# Minibinder mutations against a Thoeris anti-defense 2-like protein

The target is a Thoeris anti-defense 2-like domain-containing protein from Enterobacterales, and the binder is a 65-residue minibinder.

Target sequence: MTQHIGVKLINAFPMTRQAYNDFRGWQLPAGENGEDEGYLVEYLDGGKPNTDRFDGYVSWSPKEVFEKAYRPVSGLSFGLAMEALKQGKSLQRAGWNGKDQFVYLVKGEKLASALGYGFGEYVGEPTFNDTLVLKNSQNRLATWVPSIGDLMAEDWQII

Starting binder: REELRREAERLYEEAMKKRDPRVRKFAEIIFELIMGKLFGKKEFTPENERAARLNIRTLRASLRQ

The target site includes strand residues N11 to T16, a helix bearing Q18, A19, D22 and F23, and loops carrying E35 and R53 to D55. The binder meets it with helices 2 and 3 and its C-terminal tail. All structures and outcomes here come from computational prediction, not from an assay.

Mutations are always in the binder. Each mutant is made from and compared with the current lead, initially the starting binder.

## F26W/I29S

Predicted affinity decreases sharply with F26W/I29S, and no reliable complex is modelled. In the starting binder's helix 2, F26 lies against target F13 and M15, and I29 against target F23, R53 and F54. Tryptophan may crowd the first patch while serine leaves the second uncovered.

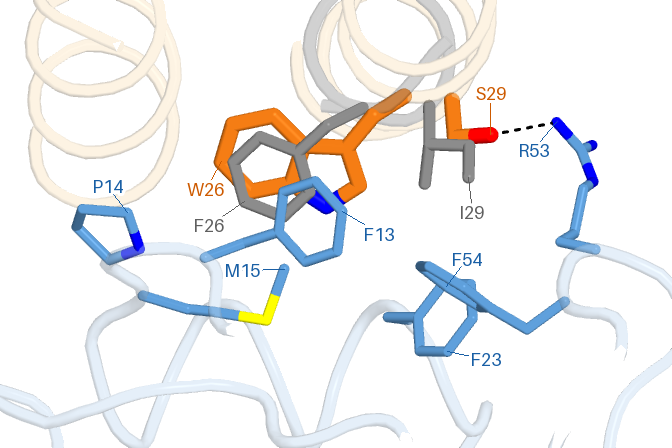
F26W/I29S beside target F13, M15, F23, R53 and F54, with old side chains gray, new ones orange and target residues blue. Only one of the repeated predictions is pictured each time, with dashes for its possible hydrogen bonds; the text follows the consensus of the predictions, so the two can differ.

## F26I/A61S

F26I/A61S decreases predicted affinity. Isoleucine keeps target F13 and reaches F54 but gives up M15. In helix 3, serine only grazes target P14, where alanine rested. Either loss of nonpolar contact could be responsible.

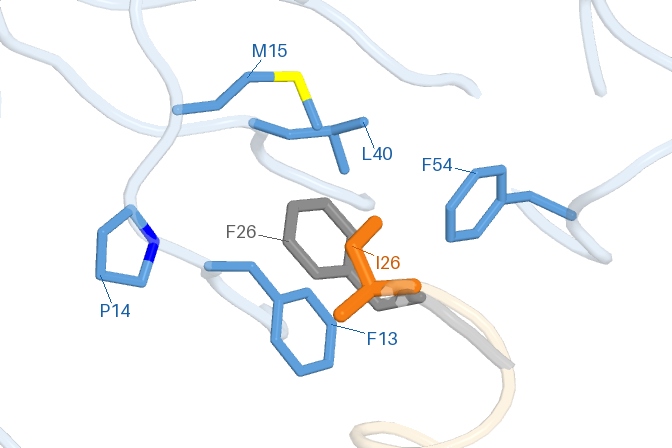
F26I with target F13, M15 and F54.

## R22H/L54I

With R22H/L54I, predicted affinity decreases. In helix 2, histidine loses arginine's hydrogen bond to target N11 and hardly reaches F13. In helix 3, isoleucine keeps target E35 but not Q18 or G34. Binder A51 and N55 also lose contacts, suggesting that helix 3 sits less snugly.

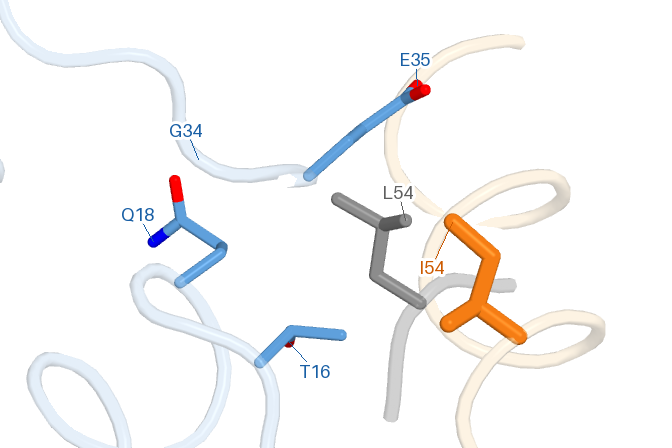
L54I near target Q18, G34 and E35.

## L54Q/R57M

Predicted affinity decreases for L54Q/R57M. Glutamine retains only a faint touch on target E35, and methionine cannot make arginine's hydrogen bond to that residue's backbone. Binder R50 gains a salt bridge to target E35, but binder A51 and N55 again lose their hold on the target helix.

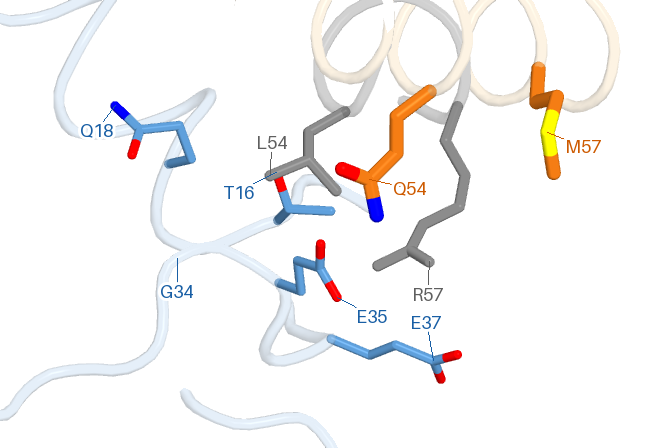
L54Q/R57M alongside target Q18, G34 and E35.

## R22K/E28R

R22K/E28R increases predicted affinity and becomes the current lead. The contacts do not explain why: lysine only brushes target N11 and F13, and position 28 in helix 2 has no lasting target contact before or after. The added positive charge might suit the acidic target, but neither mutation is tested alone.

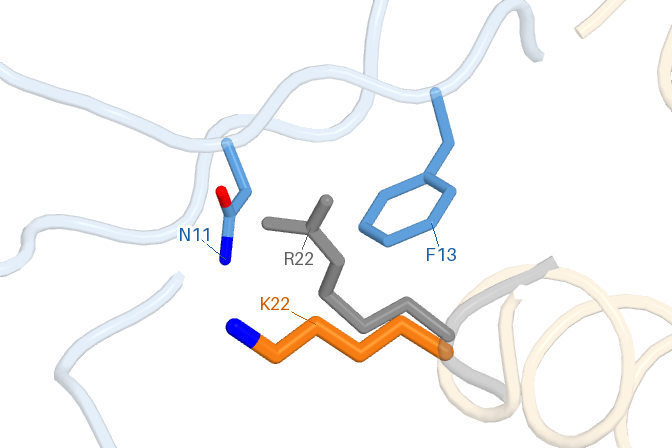
R22K next to target N11 and F13.

## K22V/A51T

A large decrease in predicted affinity follows K22V/A51T. Valine rests on target F13, and threonine keeps alanine's contact with target Q18. However, binder K37, L54 and N55 each lose a contact, while I30 and A61 gain one. The β-branched replacements, both less suited to helices, may shift the binder.

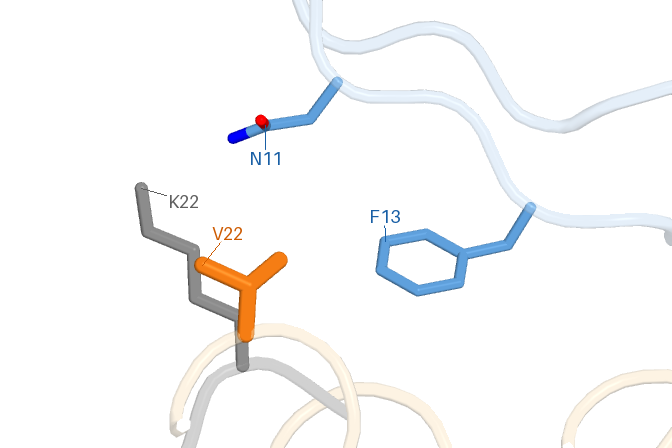
K22V with target N11 and F13.

## F26M/A61F

For F26M/A61F, predicted affinity decreases. Like isoleucine, methionine at 26 touches target F13 and F54 but misses M15. Phenylalanine at 61 makes fuller contact with target P14, so the loss of the ring at 26 is the likelier cause.

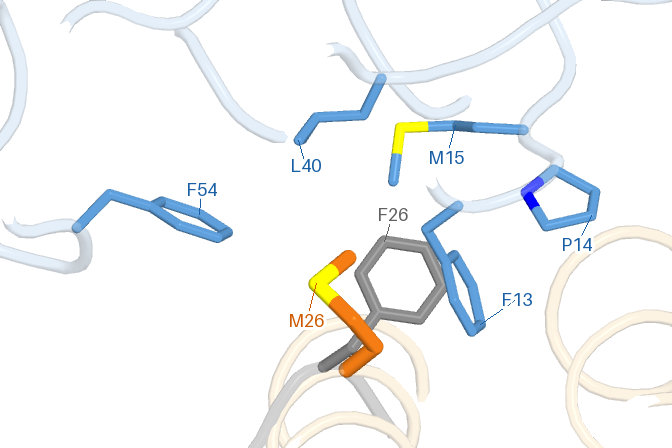
F26M among target F13, M15 and F54.

## I29V/R57E

I29V/R57E brings a steep decrease in predicted affinity. The shorter valine keeps target F23 and R53 but falls short of F54. Glutamate loses the hydrogen bond to the target E35 backbone and puts negative charge near an acidic loop. Added contacts from binder K22 and A61 do not compensate.

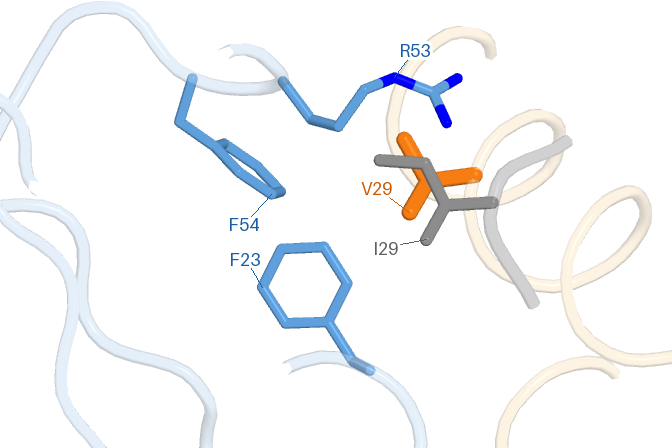
I29V facing target F23, R53 and F54.

## F26H/R57A

Predicted affinity decreases with F26H/R57A. Histidine touches target F13 and P14 and hydrogen-bonds to the P14 backbone, but leaves M15. Alanine removes the bond to target E35. Surrounding contacts reshuffle too, and the new polar bond apparently cannot offset these losses.

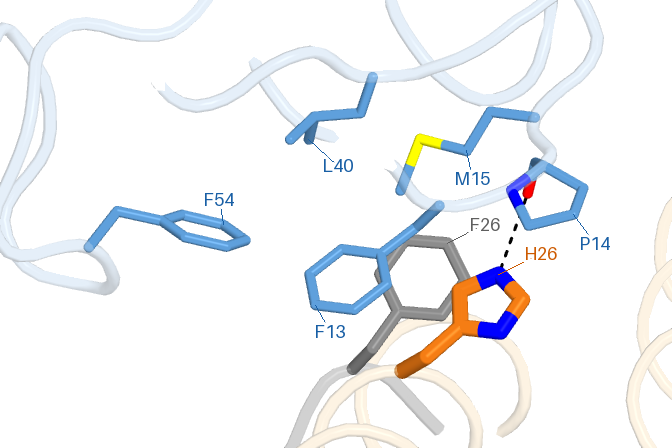
F26H beside target F13, P14 and M15.

## F26I/T58G

F26I/T58G greatly decreases predicted affinity, leaving no dependable binding mode. In helix 3 of the current lead, T58 nestles against target M15 and A19 and hydrogen-bonds to the T16 backbone. Glycine lacks that side chain and destabilizes helices. F26I did less harm in its earlier pairing, which casts suspicion on T58G.

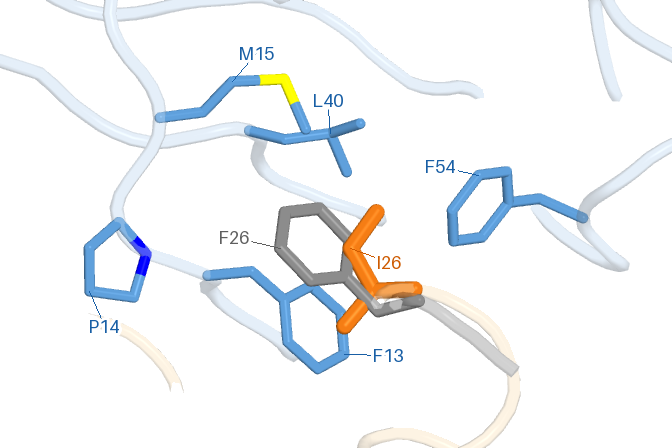
F26I and target F13, M15 and F54.

## K22L/A51S

The K22L/A51S mutant shows a decrease in predicted affinity. Leucine settles on target F13 but carries no charge, serine only skims target Q18 and D22, and binder L54 loses target G34. As with valine, nonpolar contact at 22 is not enough to rescue the pair.

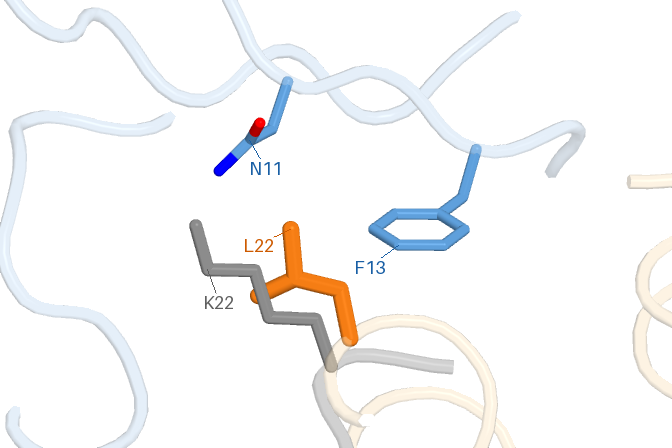
K22L near target N11 and F13.

## V23H/K37R

Predicted affinity is essentially unchanged by V23H/K37R, and the current lead stays. Both positions are in helix 2. Neither residue at 23 engages the target consistently, and arginine preserves lysine's salt bridge to target D22, though not its close packing.

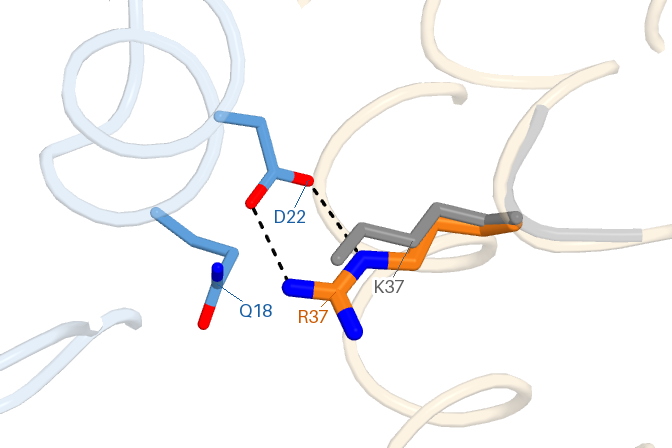
K37R with target Q18 and D22.

## L33D/K37L

With L33D/K37L, predicted affinity increases, and this mutant becomes the current lead. In helix 2, aspartate trades leucine's contacts with target D22 and F23 for a salt bridge to target R53, replacing the one from binder E32. Leucine at 37 gives up the bridge to target D22.

Binder K25 moves from the target R53 backbone to a salt bridge with target D55, and binder K22 now lies against target F13 and F54. Better charge pairing along helix 2 plausibly explains the gain, though the two mutations cannot be separated.

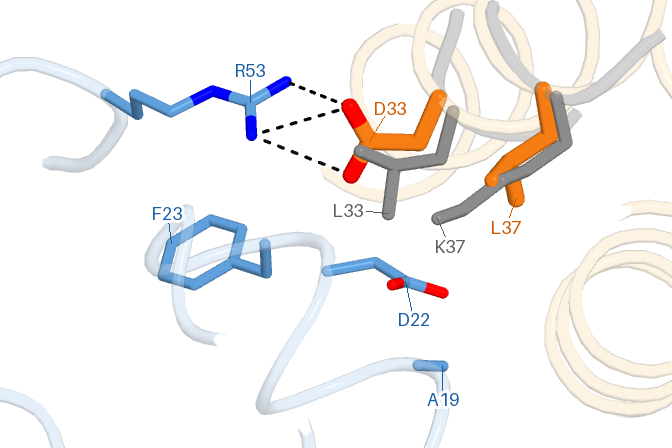
L33D/K37L beside target D22, F23 and R53.

## N55Y/Q65F

N55Y/Q65F causes a large decrease in predicted affinity, and the complex cannot be placed with confidence. In the current lead, N55 in helix 3 touches target A19 and hydrogen-bonds to D22. The tail residue Q65 touches target P14 and bonds to the A12 backbone. Bulky aromatics probably disrupt these polar contacts.

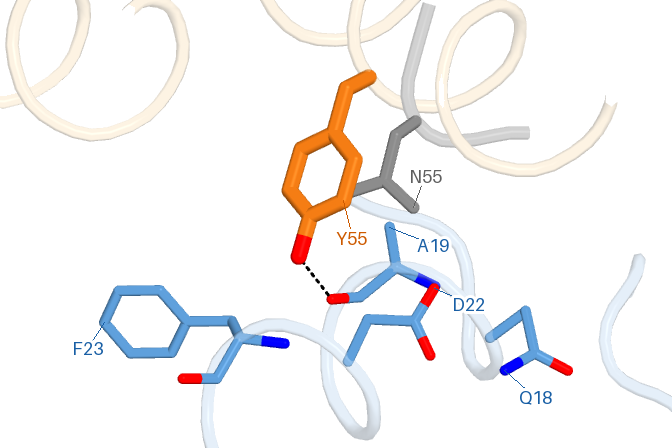
N55Y near target A19 and D22.

## V23P/I30Y

Predicted affinity decreases markedly for V23P/I30Y, with no trustworthy pose. In the current lead, V23 and I30 only graze target F13 and M15, respectively, so little direct contact is at stake. Proline may break helix 2, and tyrosine may be too large for position 30.

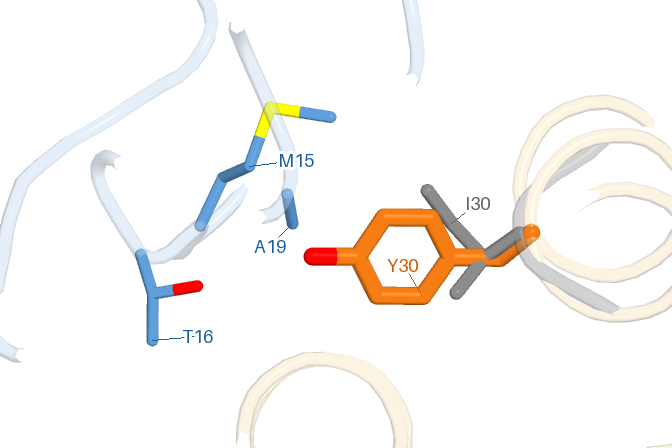
I30Y, laid onto the earlier design's pose, with target M15, T16 and A19.

## D33L/T58V

For D33L/T58V, predicted affinity decreases steeply and no convincing complex emerges. Leucine removes the salt bridge to target R53, although earlier leads accommodate it at 33. Valine has threonine's shape but no hydroxyl to offer the target T16 backbone, so that hydrogen bond may be important.

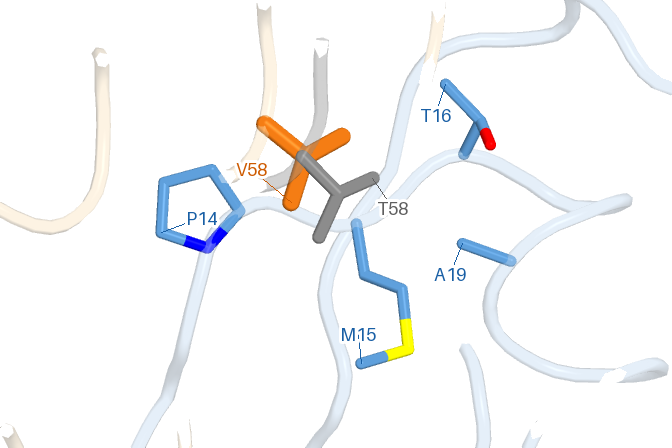
T58V against target M15, T16 and A19.

## K22R/R28P

K22R/R28P decreases predicted affinity by a wide margin. In the current lead, K22 forms salt bridges with target E42 and D55. Arginine keeps target F13 and bonds to N11, but loses both bridges and F54. Binder F26 also loses target L40. Proline at 28 makes no lasting target contact but may distort helix 2.

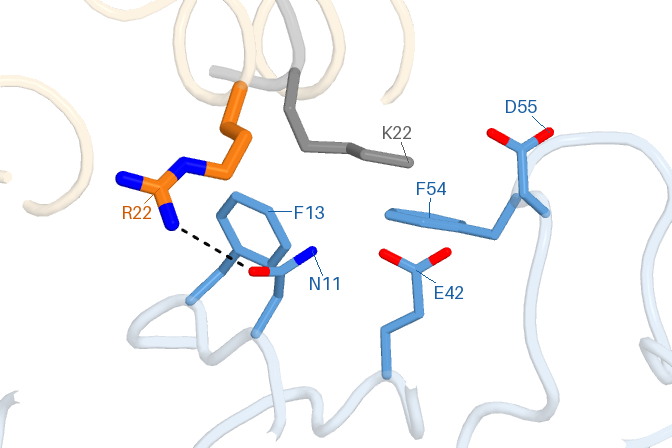
K22R among target N11, F13, E42, F54 and D55.

## V23L/D33G

A sharp decrease in predicted affinity accompanies V23L/D33G, and the pose becomes uncertain. Glycine removes the salt bridge to target R53 and may loosen helix 2. Leucine adds bulk where valine just reaches target F13, which could also contribute.

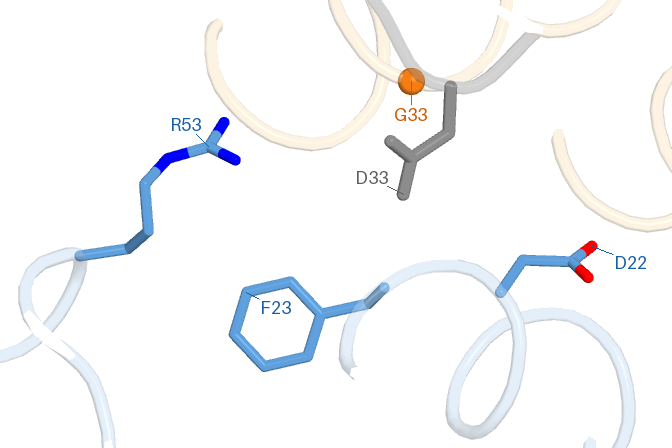
D33G with target D22, F23 and R53.

## F26W/I30L

Predicted affinity decreases greatly with F26W/I30L, and no credible complex forms. F26 in the current lead fits among target F13, M15, L40 and F54, while I30 makes only light contact with M15. Both tryptophan mutants lose the pose, suggesting that the larger ring does not fit, though each carries a second mutation.

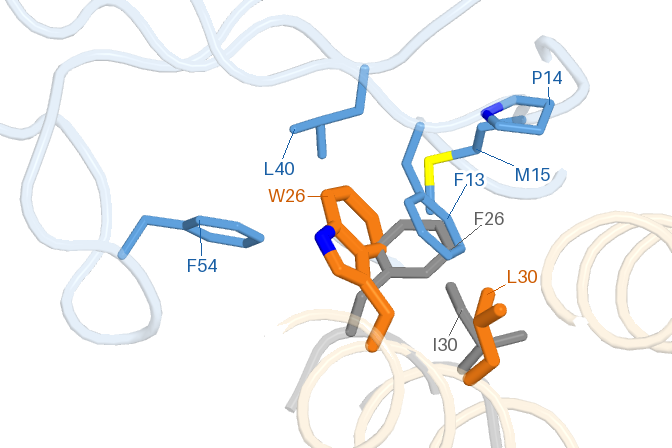
F26W surrounded by target F13, M15, L40 and F54.

## The final design

The best design carries R22K/E28R/L33D/K37L. Its interface is confidently modelled, and its predicted affinity shows a large increase over the starting binder.

Final binder: REELRREAERLYEEAMKKRDPKVRKFARIIFEDIMGLLFGKKEFTPENERAARLNIRTLRASLRQ

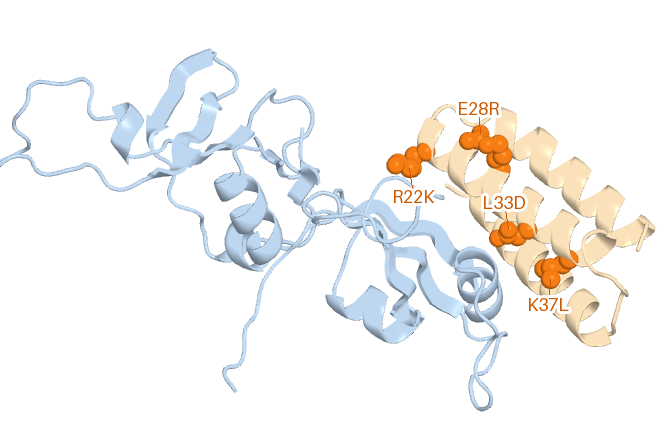
The whole final complex, with the target pale blue, the binder pale orange and side chains that differ from the start as orange spheres.

## What the target wants

The predictions favor a closely fitted hydrophobic center on helix 2: phenylalanine at 26 against target F13, M15, L40 and F54, and isoleucine at 29 against target F23, R53 and F54. Around it they favor complementary charges, with lysines at 22 and 25 for target D55 (K22 also reaches E42) and aspartate at 33 for target R53. The salt bridge from binder position 37 appears dispensable.

On helix 3, they favor threonine at 58 for the target T16 backbone, asparagine at 55 for target D22, and leucine at 54 between target Q18 and the G34–E35 loop. Alanines at 51 and 61 and glutamine at 65 complete the interface. Arginine at 57 is worth keeping, although its bond to target E35 is not evident in the final model.

The models disfavor replacing F26, shrinking I29, making position 22 nonpolar or 57 acidic, substituting aromatics for the amides at 55 and 65, and putting proline or glycine in the interface helices. Every mutant pairs two mutations, so these preferences for single positions remain inferences.